# Tuning a minibinder against a DUF4111 domain protein

The target is a DUF4111 domain-containing protein from Bacillaceae: MNLIFILVSFGESGTKGICIAGRPIHEVFPVVPRSDYISSIVGDFHDCLENIEEDPIYCTLNMIRVFWYLKEGVISSKQEAGEWGVINLPEEFRVTIKKVNDCYSGKNDDCTFTKEELVIIRDHFSDHVQELLR

The starting design is a 75-residue minibinder: QTYTLNIEYPKSPKEAEEAGDKVEFLLKLFAKSIKNKPEVKIELDKDGNVSGALIEFKDKEDALRQLELLRQAFQ

Folding the sequences together gives this model.
């Protein structure tokens, strides 16, 4: 598990605030989202449903990020979402997710996908994310 | 009156990209709950890689709420 640190400083107009250093603890965010809080990521998710054939790498990873957040409250990077997805999502499209991950990381130069494999992923997320948004 | 969060990402471009993914997701999550849309300025290093972000809020409570969420998301 790789720990990522950020430094955050808080300030008021013209005054330096308290510097808060990042801490190496669990990244899981337990807050259950309210519908008024999630509308922007829902828009991004729907854009990915429409555009997955044109941008399969970004759209697949972003749909996983939205799904994981809605299901478990985890705020993830694209890389973390891909790693989680290849392990935790249905077996029938794990090969496609692994190909997405390899392309995202630069391990694979041939990054073409069939419409069939992308439709399977799109339909899965459309059904399950819609259930989580109620 | 403004309230500013200054975020410094790791120097490694890969780690900075991952941190930026999470910060961007958090900002989108709460975009409609923030009373006044914050001004976001992306900071770049000399090589053009993202090195941080400056987020300006008009409401102190919004800034402190976002700060706590960042703290929890990054530990």

Every structure and binding verdict here comes from computation, with no experiment behind it.

The site combines a strand edge with a helical face. The binder's first strand pairs with the target's backbone from Leu7 to Gly11, and its second helix covers target Ile6, Val8 and Phe10. Its first helix lies across a hydrophobic patch formed by target Ile41, Val66, Tyr69 and Ile75, bordered by the target's charged Asp44, Arg65, Lys78 and Glu80.

Each round is compared with the baseline, the best design so far.

## Round 1: K22Y+F74L

The K22Y+F74L variant is assessed first, and its predicted binding is far weaker than the baseline's. Binder Lys22 lies against target Ile75 and Ser76 and forms a salt bridge with target Glu80, while binder Phe74 covers target Ile6. The variant gives up both a charge and a ring at these sites, but it cannot be placed reliably, and neither change is isolated.

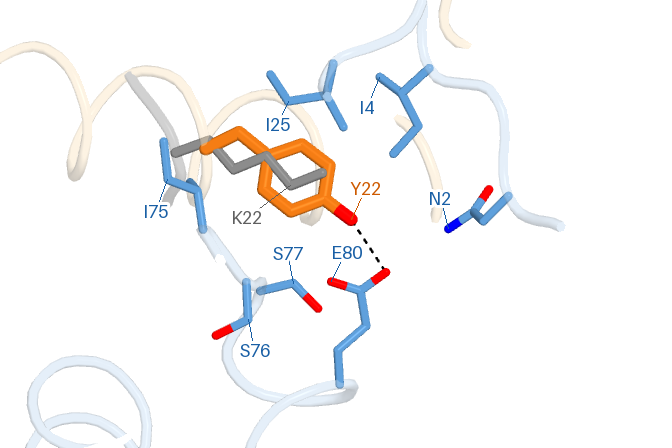
K22Y near target Ile75, Ser76 and Glu80, with the old side chain gray, the new one orange and target residues blue. These views use one predicted model apiece and draw its polar contacts as dashes; the text goes by what most predictions agree on, which may be fewer bonds.

## Round 2: K28V

Carrying K28V, the binder is predicted to bind far worse than the baseline. Binder Lys28, in the first helix, pairs with target Asp44. Valine cannot form that salt bridge and is poorly suited to helices. Either could matter, though there is no trustworthy pose to check.

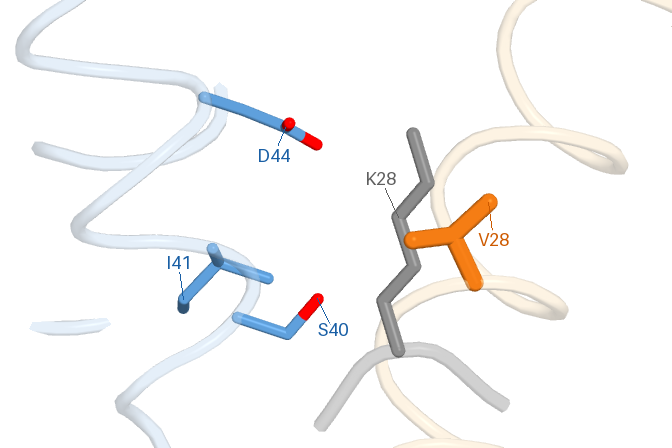
K28V, laid onto the earlier pose, beside target Ser40, Ile41 and Asp44.

## Round 3: E18D+L29I

The model suggests that E18D+L29I leaves affinity far lower than before. Binder Glu18 rests on target Ile4, Ser77 and Gln79, and binder Leu29 on target Ile38, Ile41 and Tyr69. The variant finds no convincing placement. These changes look conservative, but shortening one side chain and moving the other's branch point may spoil a close fit.

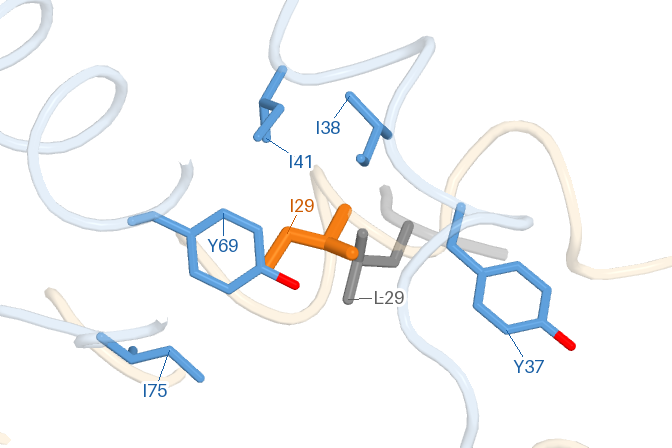
L29I among target Ile38, Ile41 and Tyr69.

## Round 4: A73L+Q75H

For A73L+Q75H, the predicted call is enhanced binding, and the pair becomes the baseline. Binder Ala73 only grazes target Ile75, whereas leucine packs against it. Binder His75 keeps none of glutamine's faint contacts. Added hydrophobic burial is a plausible cause, although the changes are not tested separately.

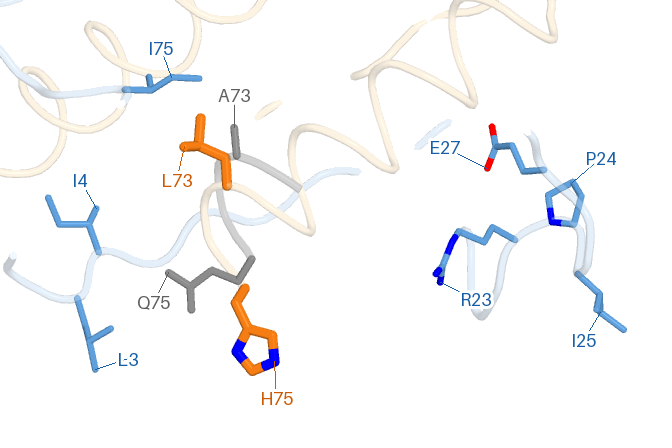
A73L+Q75H with target Leu3, Ile25, Glu27 and Ile75.

## Round 5: T4N

By the model's reckoning, the T4N variant is about as good a binder as the baseline, which stays. Binder position 4 hydrogen-bonds to target Gly11 through its backbone, something threonine and asparagine both do here.

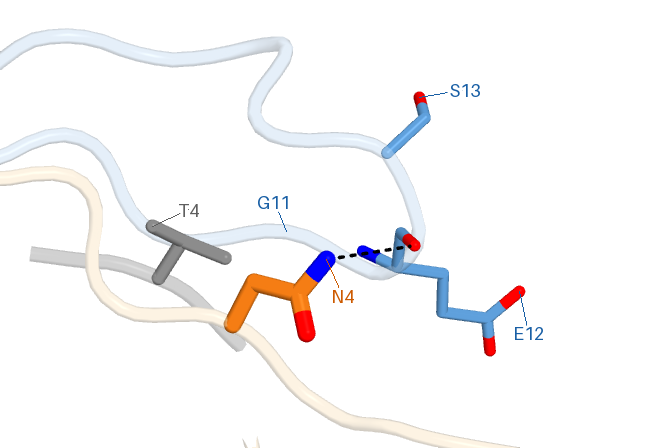
T4N beside target Gly11, Glu12 and Ser13.

## Round 6: Q66F

Next comes Q66F, whose computed binding is stronger than the baseline's, so it is kept. Neither side chain at this second-helix position holds a target contact. Elsewhere, binder Leu26 gains packing on target Ile75, while contacts with target Glu12, Ser13 and Tyr37 lapse. These shifts do not clearly explain the gain.

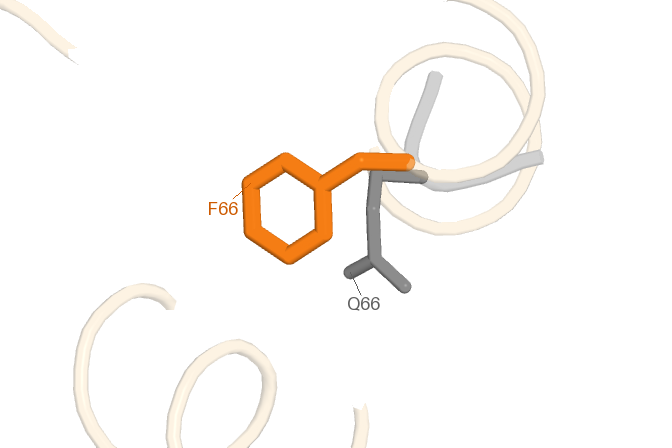
Q66F, with no target residue near enough to draw.

## Round 7: E8Q+H75Y

With E8Q+H75Y, the binder is expected to bind worse than the baseline. Binder Gln8 keeps the backbone hydrogen bond to target Leu7 but loses glutamate's packing there. Binder Tyr75, unlike histidine, engages target Ile20, Ala21 and Ile25, while binder Phe25 loses target Val66. New contacts at the tail apparently fail to offset losses in the existing interface.

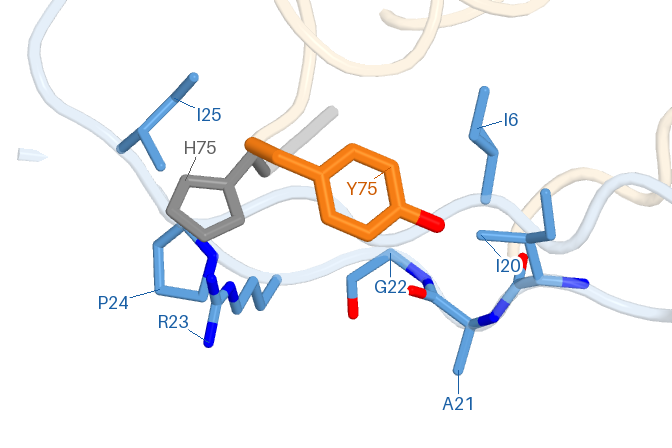
H75Y near target Ile20, Ala21 and Ile25.

## Round 8: E15Y+F25A

Modelling suggests that E15Y+F25A leaves affinity far lower. Binder Phe25 sits among target Ile41, Arg65, Val66, Tyr69 and Ile75, a pocket that alanine hardly reaches. Binder Tyr15 merely brushes target Ile4, where glutamate packed, and the pose shifts. The emptied pocket is the likelier cause, though the pair cannot prove it.

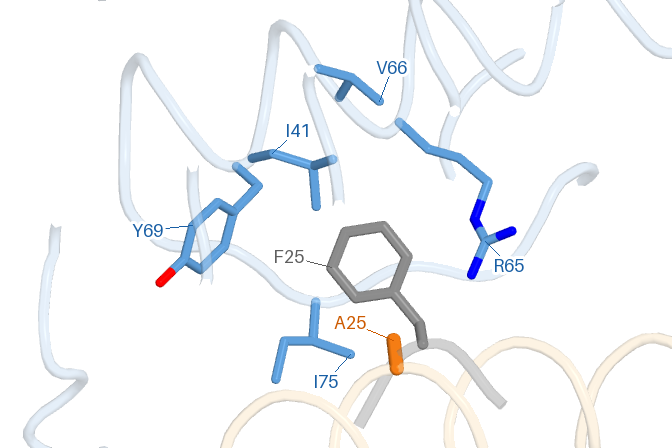
F25A among target Ile41, Arg65, Val66, Tyr69 and Ile75.

## Round 9: K28L+K60R

The prediction for K28L+K60R is reduced binding. Binder Leu28 touches target Ser40, giving up lysine's packing on target Ile41 and salt bridge to target Asp44. Binder Arg60 trades packing on target Phe10 for a salt bridge with target Glu12. Together with round 2, this suggests that the charge at binder position 28 matters.

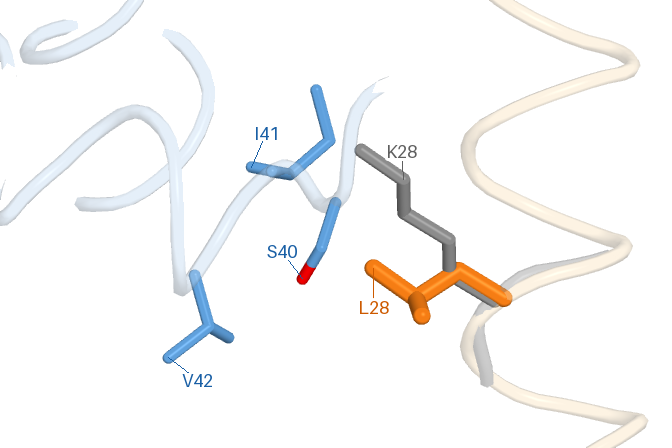
K28L near target Ser40, Ile41 and Val42, with the old binder laid onto the new pose.

## Round 10: T4N+E15L

The model rates T4N+E15L a stronger binder than the baseline, and both changes carry forward. Binder Asn4 makes a backbone hydrogen bond to target Gly11, which Thr4 lacks in this baseline, while binder Leu15 loosens the contact with target Ile4. The pose shifts: binder Glu17 now packs against target Lys78 and Tyr104, and binder Glu18 hydrogen-bonds to target Ser77 and escapes the like charge of target Glu80. T4N was neutral on an earlier baseline, so E15L or the combination probably drives this reseating.

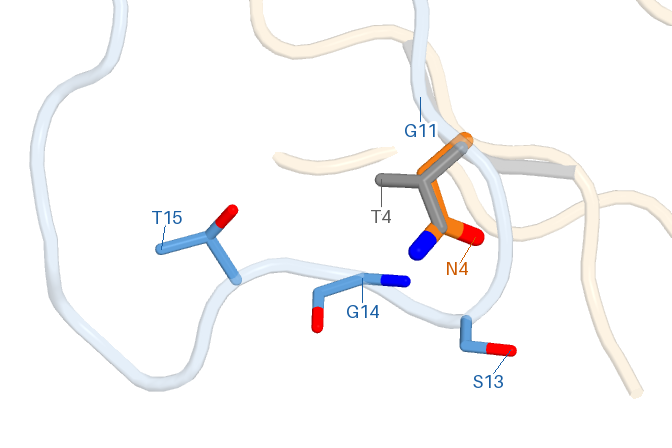
T4N near target Gly11 and Ser13, with the old binder laid onto the new pose.

## Round 11: V40Q

The variant assessed here is V40Q, and its predicted binding is weaker than the baseline's. Binder Val40, in the second strand, bonds to the backbone of target Arg34 and nestles against target Tyr37 and Ile38. Glutamine keeps none of this, suggesting that the spot suits a compact hydrophobic residue. The pose also moves, returning binder Glu18 toward target Glu80.

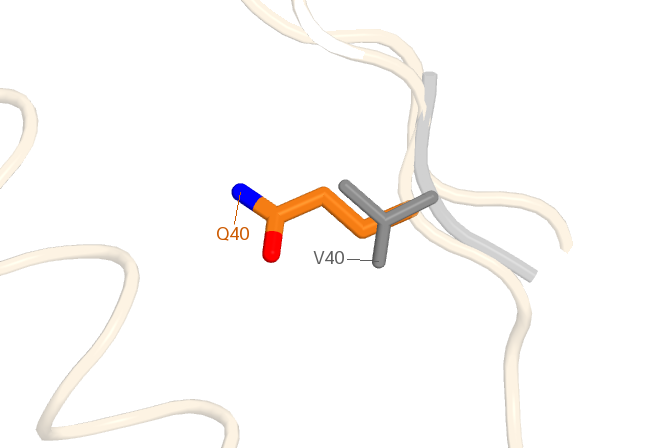
V40Q, with the old binder laid onto the new pose and no target residue near enough to draw.

## Round 12: K22R

Carrying K22R, the binder is modelled to bind far worse than the baseline. Arginine keeps the salt bridge to target Glu80 and the contact with target Ile75, but loses target Ser76 and Ser77. As the pose shifts, binder Glu17 loses its packing on target Lys78 and Tyr104. Charge alone seems insufficient, and lysine's slimmer shape may matter too.

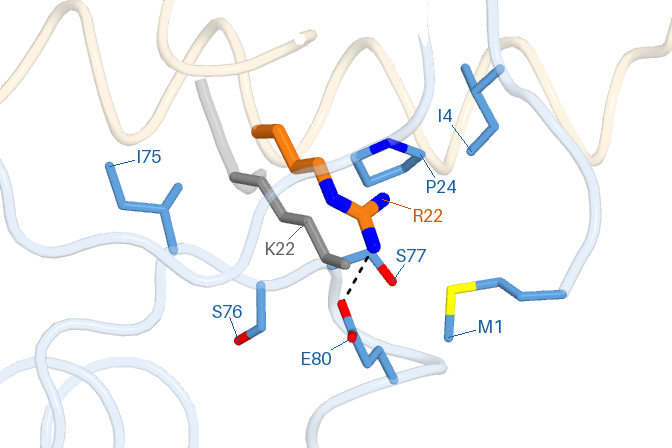
K22R beside target Ile75, Ser76, Ser77 and Glu80.

## Round 13: P38N

The model suggests that P38N leaves affinity lower than before. Binder Pro38 only skims target Ile38, and asparagine makes no lasting contact, so direct contacts explain little. Proline may stiffen the loop leading into the second strand. Without it the pose changes, and binder Glu18 loses hydrogen bonds to target Gln79 and Tyr104.

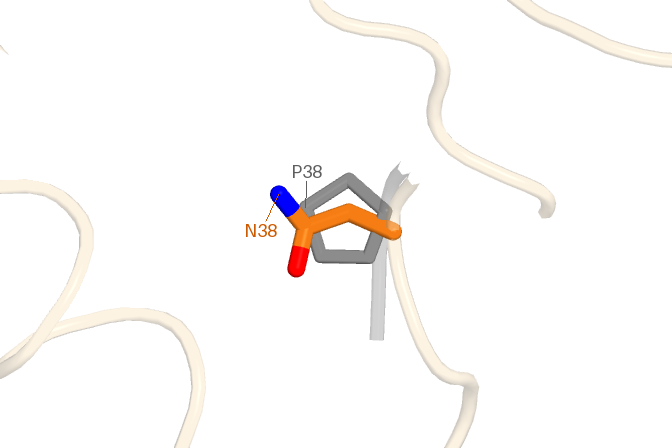
P38N, with the old binder laid onto the new pose and no target residue near enough to draw.

## Round 14: F25Y+L44W

For F25Y+L44W, the predicted call is sharply reduced binding. In a shifted pose, binder Tyr25 keeps target Ile41 and Ile75 but loses the rest of phenylalanine's pocket. Binder Trp44 loses leucine's backbone bond to target Pro30 and its packing on target Val32. Either larger side chain could be a poor fit.

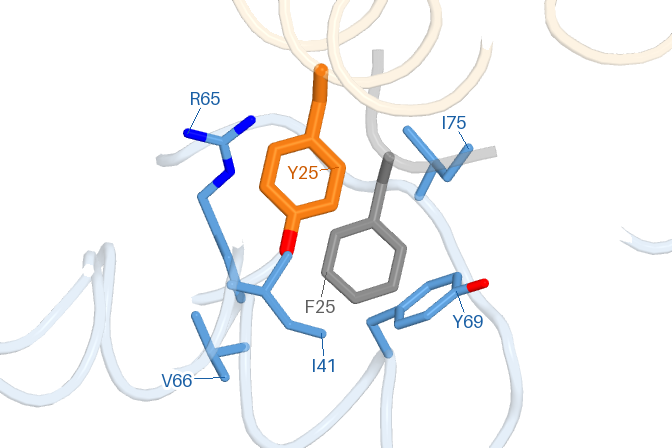
F25Y among target Ile41, Arg65, Val66, Tyr69 and Ile75.

## Round 15: L64Q+F74L

By the model's reckoning, L64Q+F74L is a far weaker binder than the baseline. Binder Leu64 covers target Phe10, binder Phe74 covers target Ile4 and Ile6, and neither replacement stays in contact. A polar residue and a smaller one probably weaken the hydrophobic cover over the target's strand. As in round 1, F74L has a partner, so its own share is unknown.

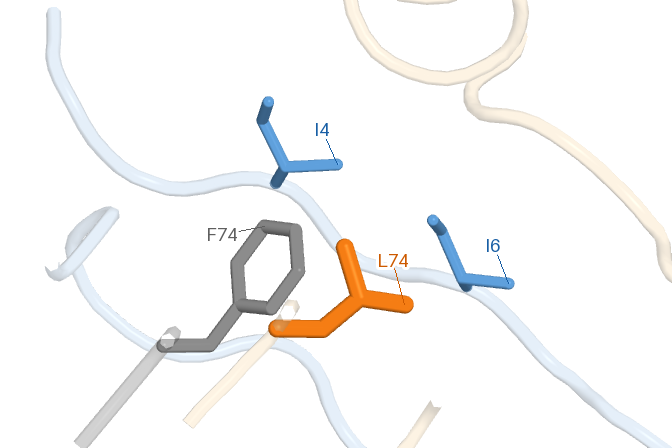
F74L beside target Ile4 and Ile6.

## Round 16: P10V

This round assesses P10V, and its computed binding is far weaker than the baseline's. Binder Pro10 rests on target Phe5. Valine keeps that contact, adds a backbone hydrogen bond there and reaches target Leu7. However, the pose moves, and binder Thr2 loses its backbone bond to target Ser13, while binder Glu17 loses its salt bridge to target Lys78. The local gain seems to cost the wider fit.

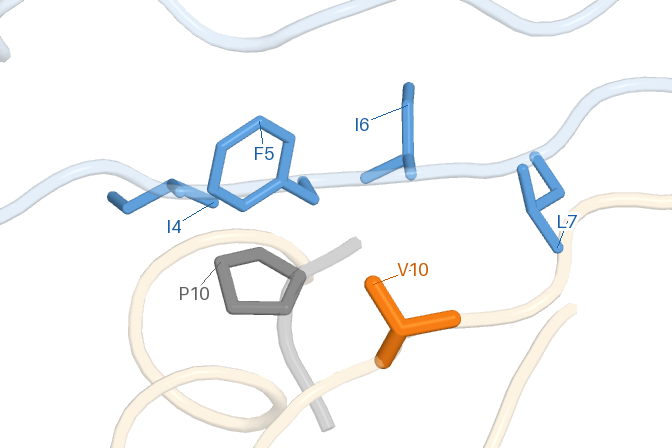
P10V beside target Ile4, Phe5, Ile6 and Leu7.

## Round 17: F25Y

With F25Y alone, the binder is predicted to bind far worse than the baseline, so this change suffices for a loss like that in round 14. Tyrosine retains target Ile41, Tyr69 and Ile75 but loses target Arg65 and Val66, and the shifted helix sheds contacts with target Tyr37, Ile38 and Ser39. The added hydroxyl probably lacks room or a polar partner in this largely hydrophobic pocket.

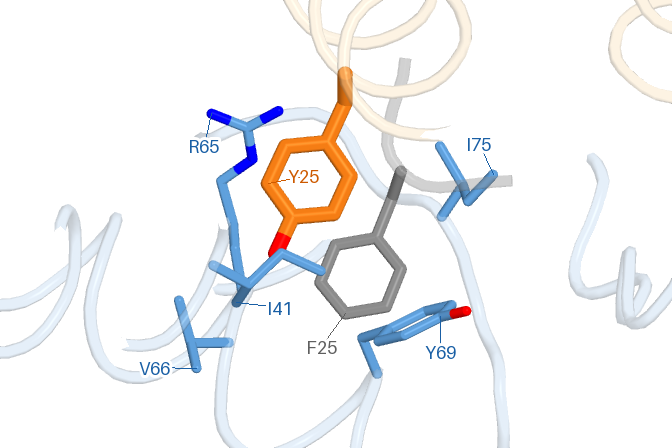
F25Y with target Ile41, Arg65, Val66, Tyr69 and Ile75.

## The final design: T4N+E15L+Q66F+A73L+Q75H

The best design combines the changes from rounds 4, 6 and 10. It has a confidently modelled interface and is predicted to bind far better than the start.

Final sequence: QTYNLNIEYPKSPKLAEEAGDKVEFLLKLFAKSIKNKPEVKIELDKDGNVSGALIEFKDKEDALRFLELLRQLFH

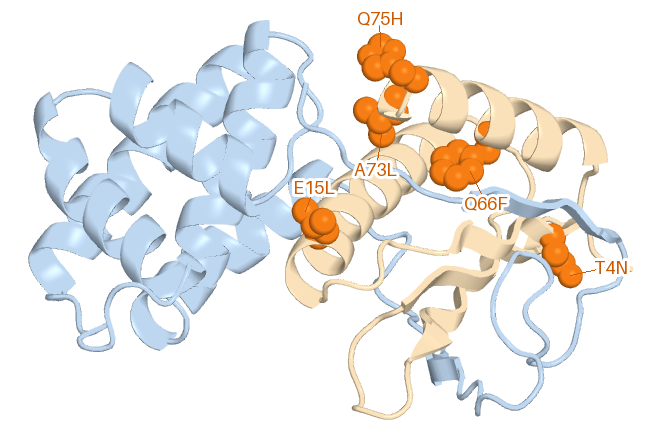
The final complex, with the target pale blue, the binder pale orange and the side chains that differ from the start as orange spheres.

## What this target wants from a binder

On the binder's first helix, the predictions favor Phe25 in the hydrophobic pocket, flanked by Lys22 and Lys28 reaching target Glu80 and Asp44. The binder's acidic Glu17, Glu18 and Asp21 engage the region around target Lys78, preferably with Glu18 clear of target Glu80.

They also favor backbone pairing by both binder strands, backed by hydrophobic side chains: Val40 and Leu44 on the second strand, and Leu64, Leu73 and Phe74 on the second helix. Of these, only Val40 is tested alone. Binder Leu15 and Phe66 belong to the favored design despite little or no direct contact.

The predictions argue against shrinking or hydroxylating binder Phe25, replacing either flanking lysine, making Val40 polar, or removing the loop prolines at 10 and 38. A conservative swap or an extra local contact is no safeguard when the rest of the interface slips.